# Reading an antibody interface on a Paenibacillus spore coat protein

The antibody Fv studied here covers a largely helical surface of a spore coat protein from Paenibacillus, where leucine, isoleucine and alanine side chains lie among charged and polar ones.

Target sequence: MDCDQNGQECGVTPEETKALLEQYLEDETEMLRSYTILAERIHHDNGLKTRLYNFAEGNAKRSKQLQEELEKYE

Starting antibody: VH: QVQLVQSGAEVRKPGASVTVSCKTSGYTFTSHDMVWVRQAPGQGLEWMGVIFVRFDYAYFAQKFKGRVTLTRDTSTSTVFMELSSLRSDDTAIYYCARDASEDIGNPGSQVLDFWGQGTLVTVSS VL: DIVMTQSPLSLPVTPGEAASISCRSSQSLVKRNGYNVLDWYLQKPGQSPQLLIYLASNRDTGVPHRFSGSGSGTEFTLKISRVEAEDVGVYYCMQSGNKPTFGQGTKVEIK

Here is the predicted structure of the unmutated complex.
């Protein structure tokens, strides 16, 4: 955390931002796999199966967006 | 029976692009992701990237970012790997390999249970 | 990136002998669920790689029982109890996490 001693709000540096976004991308990708594998194994609750696939689709969309943001730091 | 059949050998000049296809059969295409691995002559195996076939999302080894694109066509059950800005050290056999996914059931792993026959891409001036 | 180091890199064997290949990772391969994301592949001469062992110790379908995998964390071993002529080729370990990496390969050949 980078804090400005002259009364400005605390913030994050570009280096810290990049590191956090990289961590979030790994987390999103791991959850994508987790939801997908569970959804494919559910045979007793079609509603939950569909919801888990929707969660995985959300992970994929956010992963693409995070990749786009991270390209700005390369 | 699971089969991964790749397109034929390619010859390119430096700076060009190449696309290798991987046509699948014998399983539900969207239930398994596809990995690409290459092997330079006389060298070991090198993971390039993966495409999540259901969601058309892909990510890559750092050295290939910006040069490799993975896509798929669900109507033909085919995955495509395009490598651009080719260099002579991109000469290699390129493999598609299926992620076992639900068959093994371990999130966070890429167990490669079936492999294509390989496609030789030669980059020469 | 996780570095995978195999030893030996060359392993000449007499048919009927046991063989052992080690694989070391630069980071622990144990996932939260207790599994080790370490797999073994064999590439026979002129062929595509084929899966032998997944998640450290599980044989793939059709793999002979003379192949066994063991290890945890950062150190893993593939053993062949009695090498046969058909076992020649290059053996690779791979950490199979989010961005997989292969070991350098161990060439097993009949001497």
């Amino acid at each position: 955390m980078d804090c400005d001693q002259n009364g400005q709000e605390c913030g994050v540096t570009p280096e810290e931002t990049k590191a956090l976004l990289e961590q979030y991308l790994e987390d999103e990708t791991e959850m994508l796999r987790s939801y997908t594998i569970l959804a494919e194994r559910i045979h007793h609750d079609n509603g939950l199966k569909t919801r888990l696939y929707n969660f995985a689709e959300g992970n994929a969309k956010r992963s693409k967006q995070l990749q786009e943001e991270l390209e700005k730091y390369e | 029976q699971v089969q991964l059949v790749q397109s034929g050998a390619e010859v390119r000049k430096p700076g060009a692009s190449v696309t290798v296809s991987c046509k699948t059969s014998g399983y539900t295409f969207t239930s398994h992701d596809m990995v690409w691995v290459r092997q330079a002559p006389g060298q070991g195996l090198e993971w390039m990237g993966v495409i999540f076939v259901r969601f058309d999302y892909a990510y890559f080894a750092q050295k290939f970012k910006g040069r490799v694109t993975l896509t798929r066509d669900t109507s033909t059950s085919t995955v495509f790997m395009e490598l651009s800005s080719l260099r002579s050290d991109d000469t290699a056999i390129y493999y598609c390999a299926r992620d076992a996914s639900e068959d093994i059931g371990n999130p966070g792993s890429q167990v490669l249970d079936f492999w294509g026959q390989g496609t030789l891409v030669t980059v020469s001036s | 990136d996780i570095v995978m180091t195999q030893s030996p890199l060359s392993l000449p064997v007499t048919p009927g002998e046991a063989a052992s290949i080690s694989c070391r990772s630069s980071q622990s391969l144990v996932k939260r669920n207790g599994y080790n994301v370490l797999d073994w592949y064999l590439q026979k001469p002129g062929q595509s790689p084929q899966l032998l062992i997944y998640l450290a110790s599980n044989r793939d379908t059709g793999v002979p029982h003379r192949f066994s995998g063991s290890g945890s964390g950062t150190e893993f071993t593939l053993k062949i109890s009695r090498v046969e002529a058909e076992d020649v080729g290059v053996y690779y370990c791979m950490q199979s996490g989010n961005k997989p990496t292969f070991g350098q390969g161990t060439k097993v050949e009949i001497k």

All structures are computed, and each change in binding reflects how a structure prediction model rates the interface, not a measurement. H: and L: mark the antibody's heavy and light chains, each numbered sequentially, and target residues have no prefix.

At the start, CDR-H2 lays aromatic rings against Thr29, Leu32, Ala56 and Ala60, while CDR-H3 reaches from Arg33 to Arg41.

## H:Phe55Tyr + H:Tyr59Asp

What happens when CDR-H2 gains a hydroxyl on one ring and trades another ring for an acid?

Result: The variant is predicted to bind much better than the start. H:Tyr55 keeps the phenylalanine's packing and adds a hydrogen bond to Thr36. H:Asp59 gives up contact with Thr29 and bonds to Gln67. Either change could be responsible, and both enter the best design so far.

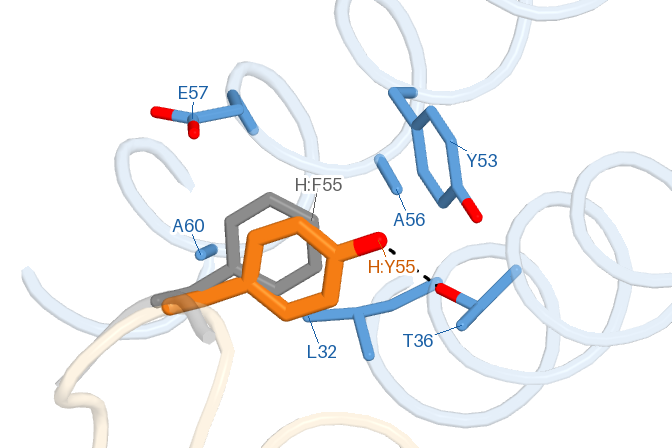
H:Phe55Tyr, with the old side chain gray, the new one orange, and target residues including Leu32 and Thr36 blue. Each close-up shows one of several predicted models, with close polar atoms joined by dashes; the text follows the consensus of the predictions, so the two can differ.

## H:Ser31Pro + H:Phe52Ile + H:Arg54Lys + H:Ser109Gly

How do changes across all three heavy-chain loops fare?

Result: This is expected to be a much weaker binder than the best design so far. H:Ile52 loses the ring's contacts with Thr29 and Arg33, H:Lys54 lacks arginine's salt bridge to Glu40, and H:Tyr55 loses Thr36. New packing of H:Pro31 against Glu40 apparently cannot compensate.

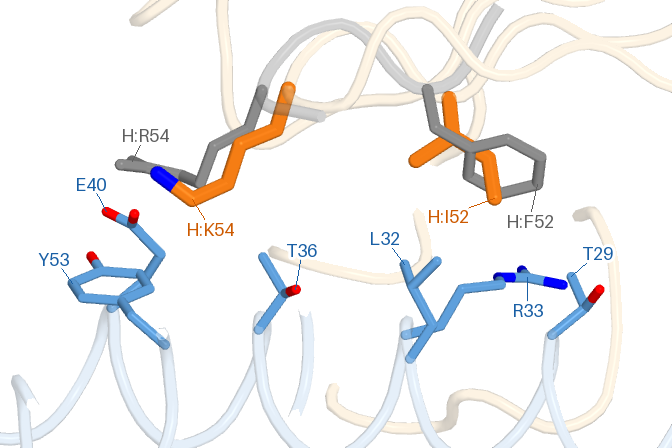
H:Phe52Ile + H:Arg54Lys beside Thr29, Leu32, Arg33 and Glu40.

## H:Tyr55Leu + L:Asn98Arg

What about leucine in CDR-H2 and arginine in CDR-L3?

Result: The pair is predicted to bind much worse. H:Leu55 still meets Leu32, Ala56, Glu57 and Ala60 but loses Thr36, having no hydroxyl to offer it. That loss may outweigh the extra reach of L:Arg98 to Leu25.

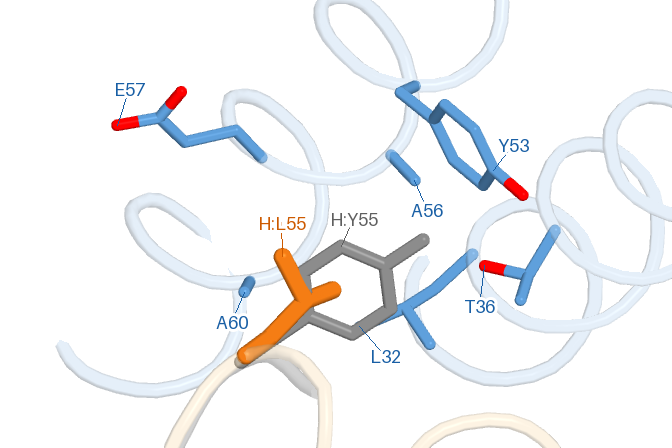
H:Tyr55Leu among Leu32, Thr36, Ala56 and Ala60.

## H:Tyr55Ile + H:Ile104Asn + L:Lys31Arg

And isoleucine at H:55, with changes in CDR-H3 and CDR-L1?

Result: A much weaker binder is expected. The changes replace the tyrosine bonded to Thr36 and the lysine paired with Glu26, but the antibody cannot be placed reliably, so its new contacts are unknown.

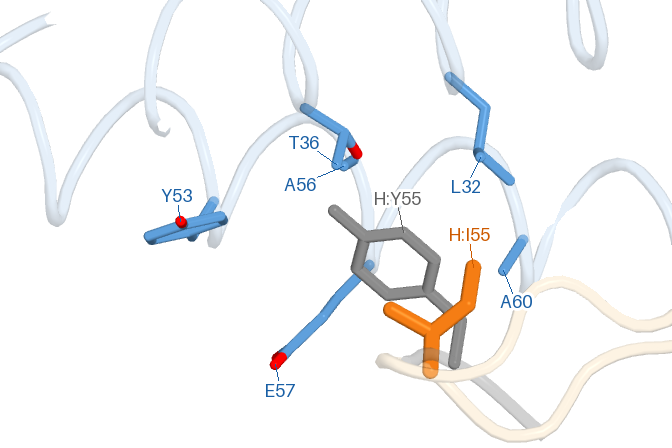
H:Tyr55Ile with Leu32, Thr36 and Glu57.

## H:Asp99Ser + L:Asn98Asp

Suppose an aspartate leaves CDR-H3 and another appears in CDR-L3?

Result: Predicted binding is about the same, and neither change is kept. H:Ser99 loses the salt bridge to Arg33, while L:Asp98 forms one, though close to the like-charged Glu26. One acid plausibly stands in for the other.

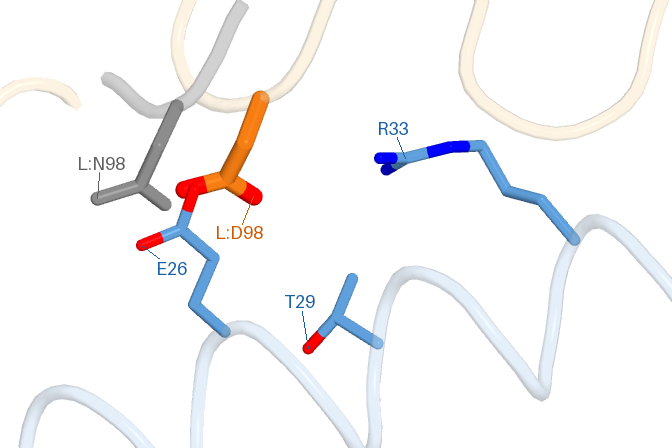
L:Asn98Asp near Glu26, Thr29 and Arg33.

## H:Phe52Tyr + H:Arg54Ile + H:Tyr55Asp + H:Tyr57His

How does the target receive a broadly rewritten CDR-H2?

Result: The variant is predicted to bind far worse, and no dependable arrangement emerges. Isoleucine cannot replace arginine's salt bridge to Glu40, and H:Asp55 would bring an acid near Glu57, so charge may be part of the trouble.

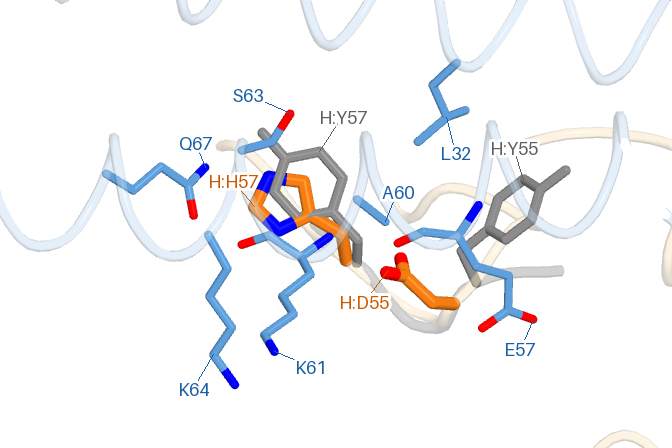
H:Tyr55Asp + H:Tyr57His laid onto the earlier design's pose, near Glu57, Ala60 and Lys64.

## H:Tyr57His + H:Asp99Ser + H:Asp103His + H:Gly108Ala

What if histidine at H:57 comes with CDR-H3 changes instead?

Result: This is expected to be a weaker binder. H:His57 keeps Ala60, Ser63 and Lys64 but loses the longer tyrosine's hold on Gln67. The H:Asp99 salt bridge to Arg33 and the H:Asp103 backbone bond to Arg41 also go, while H:Ala108 gains packing against Glu30.

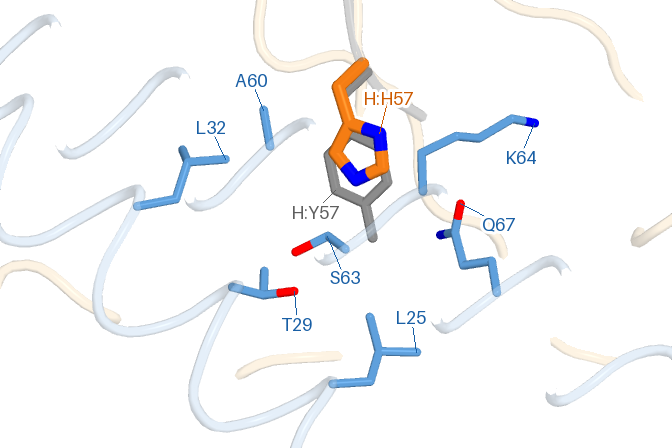
H:Tyr57His beside Ala60, Ser63, Lys64 and Gln67.

## H:Tyr55Leu + H:Tyr57Thr + H:Asp59Gly + H:Ser101Lys

What follows from smaller CDR-H2 side chains and a lysine in CDR-H3?

Result: Binding is predicted to be much worse, with no trustworthy placement. The replaced residues supply hydrogen bonds to Thr36, Gln67 and Arg33, and lysine may also repel Arg33.

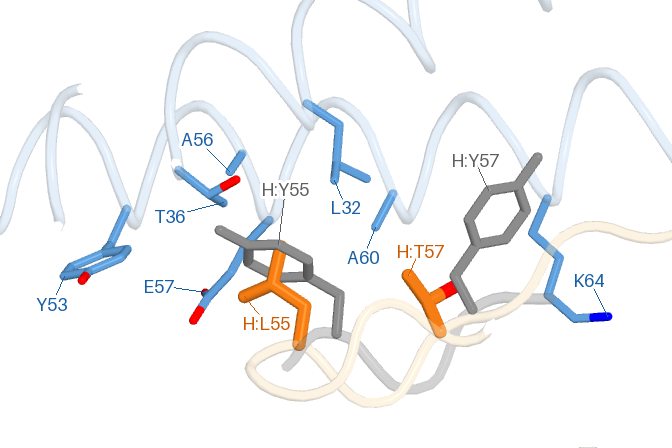
H:Tyr55Leu + H:Tyr57Thr with Leu32, Thr36, Ala60 and Lys64.

## H:Phe52Trp + H:Glu102Asp + H:Asn106Leu + H:Gly108Ala

How does a larger ring at H:52 fare alongside an altered CDR-H3?

Result: The variant is expected to be a far weaker binder. Yet H:Trp52 still lies against Thr29, Leu32 and Arg33, H:Asp102 behaves like the glutamate, and the other positions only graze the target. The contacts do not explain this outcome.

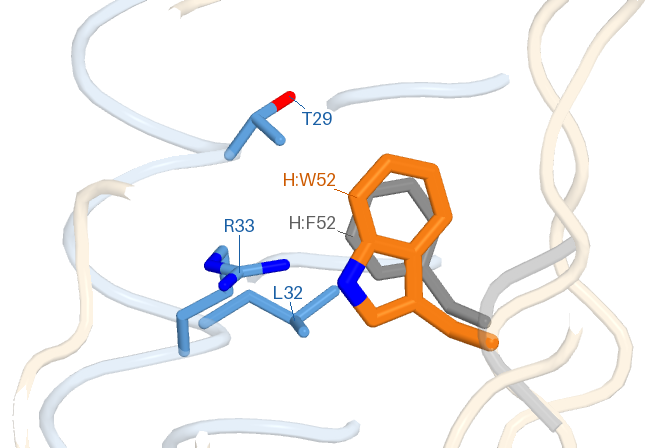
H:Phe52Trp beside Thr29, Leu32 and Arg33.

## H:Phe52Asp + H:Tyr57Lys + H:Ser101Thr + L:Arg32His

What happens when charges replace CDR-H2 rings, and CDR-H3 and CDR-L1 change too?

Result: The antibody is predicted to bind much worse, and its position is uncertain. Likely costs include the aromatic packing and the salt bridges from L:Arg32 to Asp27 and Glu30, which a mostly neutral histidine would struggle to maintain.

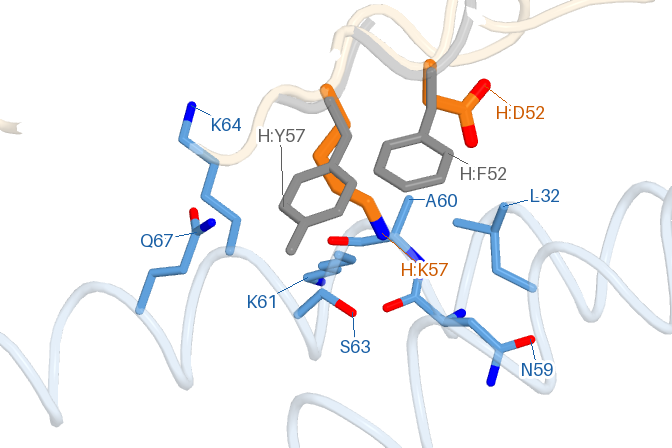
H:Tyr57Lys + H:Phe52Asp laid onto the earlier design's pose, near Leu32, Lys64 and Gln67.

## H:Asp33Tyr + H:Phe52Arg + H:Tyr55Asn

Suppose CDR-H1 gains a ring while CDR-H2 turns more polar?

Result: A much weaker binder is expected, and the modelled complex is too uncertain to read. Arginine and asparagine probably suit Leu32 less well than the old rings, and H:Arg52 could repel Arg33.

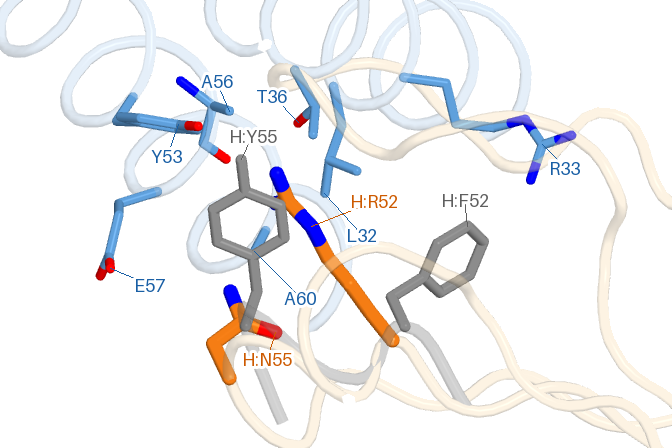
H:Tyr55Asn + H:Phe52Arg laid onto the earlier design's pose, near Leu32, Arg33 and Thr36.

## H:Tyr55Phe + H:Asp59Tyr + H:Pro107Thr

How does the original CDR-H2 do with a threonine in CDR-H3?

Result: It is predicted to bind much worse. H:Phe55 keeps the packing but cannot hydrogen-bond to Thr36. H:Tyr59 returns to Thr29, and the bonds from H:57 and H:59 to Gln67 disappear. H:Thr107 also loses proline's contacts with Arg33, so the missing hydroxyl is only one suspect.

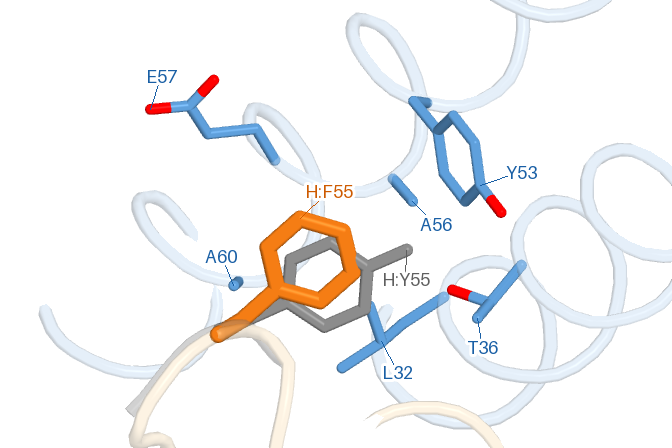
H:Tyr55Phe among Leu32, Thr36 and Ala60.

## H:Glu102Ser + H:Ser109Glu + L:Asn98Met

What comes of swapping glutamate and serine within CDR-H3 and putting methionine in CDR-L3?

Result: Predicted binding is essentially unchanged, and the variant is set aside. H:Ser102 removes a like charge beside Glu40, and L:Met98 shifts from Glu26 to Thr29, Glu30 and Arg33. Lost hydrogen bonds from H:Ser101 to Arg33 and H:Asp103 to Arg41 may offset any benefit.

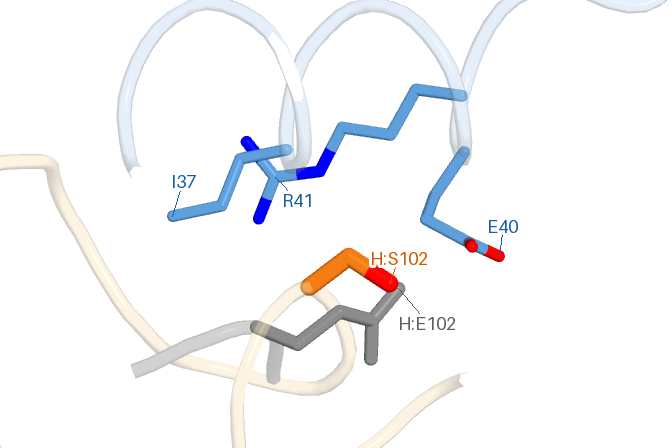
H:Glu102Ser beside Ile37, Glu40 and Arg41.

## H:Tyr55Lys + H:Ala58Tyr + H:Glu102Gln + L:Lys31Arg

Where does this combination, with a positive charge at H:55, lead?

Result: It is expected to be a far weaker binder. H:Lys55 gains a salt bridge to Glu57 and L:Arg31 adds one to Glu30, while H:Tyr58 keeps the backbone bond to Gln67. But H:55 loses Leu32 and Thr36, which suggests that new charge pairs cannot replace the tyrosine's fit.

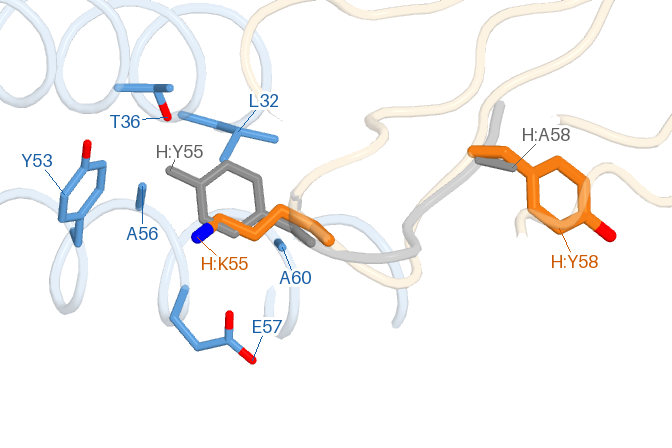
H:Tyr55Lys + H:Ala58Tyr with Leu32, Thr36 and Glu57.

## H:Glu102Gln + H:Gly108Thr + H:Ser109Gly

What if only CDR-H3 changes?

Result: The variant is predicted to bind better and becomes the best design so far. H:Gln102 removes the negative charge beside Glu40, touches Ile37 and adds a hydrogen bond to Arg41. H:Thr108 bonds to Glu30, which glycine scarcely reaches, and H:Gly109 retains the backbone bond to Arg33. Neutral residues at H:102 also occur in variants that do not improve, so the gain may be shared.

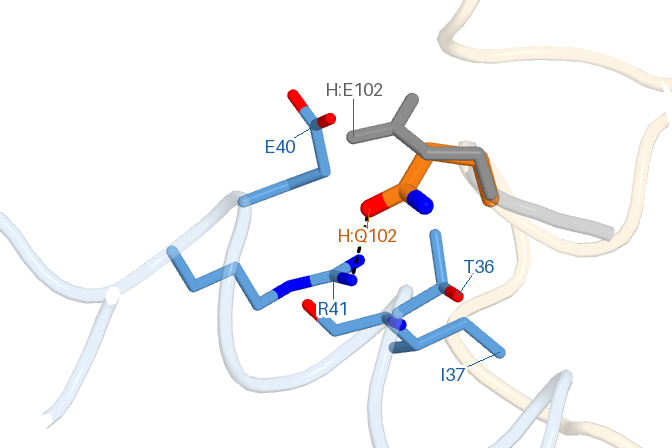
H:Glu102Gln near Ile37, Glu40 and Arg41.

## H:Asp59Tyr + H:Gln102Val + H:Thr108Tyr + H:Gly109Ser

What if those same positions change again and tyrosine returns to H:59?

Result: This is expected to be a stronger binder still, and all its changes are kept. H:Tyr59 trades the Gln67 bond for packing against Thr29 and a hydrogen bond to Arg33. H:Val102 loses glutamine's side-chain bond to Arg41 but keeps the backbone one. H:Tyr108 rests against Glu30 without threonine's hydrogen bond, and H:Ser109 makes no lasting contact. Added ring packing may help, as may backbone bonds gained from H:Asp56 to Lys64 and H:Asp103 to Arg41.

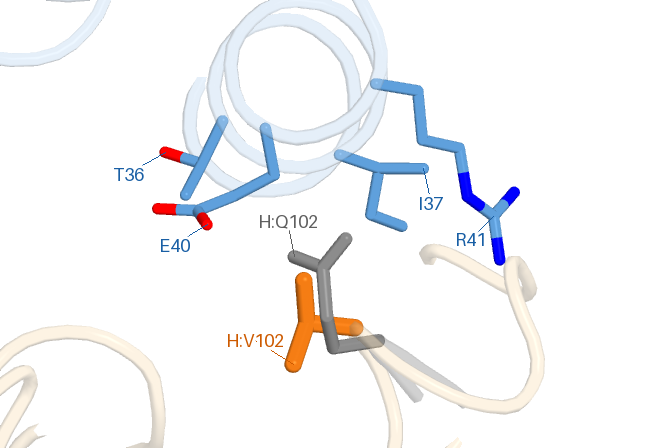
H:Gln102Val beside Ile37, Glu40 and Arg41.

## What this target wants from a binder

The best design overall is the starting antibody with H:Phe55Tyr + H:Glu102Val + H:Gly108Tyr, and it is predicted to bind much better than the start.

Final sequence: VH: QVQLVQSGAEVRKPGASVTVSCKTSGYTFTSHDMVWVRQAPGQGLEWMGVIFVRYDYAYFAQKFKGRVTLTRDTSTSTVFMELSSLRSDDTAIYYCARDASVDIGNPYSQVLDFWGQGTLVTVSS VL: DIVMTQSPLSLPVTPGEAASISCRSSQSLVKRNGYNVLDWYLQKPGQSPQLLIYLASNRDTGVPHRFSGSGSGTEFTLKISRVEAEDVGVYYCMQSGNKPTFGQGTKVEIK

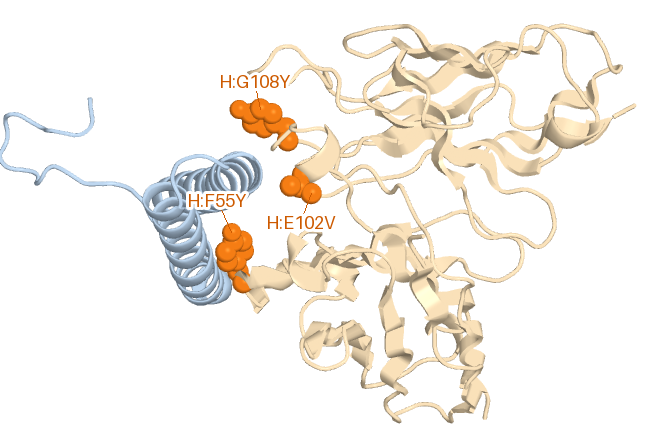
The whole final complex, with the target pale blue, the antibody pale orange and side chains that differ from the start as orange spheres.

The predictions favor an aromatic CDR-H2: phenylalanine at H:52 against Thr29, Leu32 and Arg33, tyrosine at H:55 covering Leu32, Ala56 and Ala60 while bonding to Thr36, and tyrosine at H:57 along Lys64 and Gln67. Around these rings, they favor keeping H:Arg54 opposite Glu40, L:Arg32 opposite Asp27 and Glu30, and H:Pro107 against Arg33, Ser34 and Ile37.

There is more latitude elsewhere, with aspartate or tyrosine at H:59, neutral glutamine or valine at H:102, and threonine or tyrosine reaching Glu30 from H:108. The predictions argue against replacing the central rings with aliphatic, small polar or charged side chains, even where a salt bridge results. Because every variant combines changes, each single-position preference remains an inference.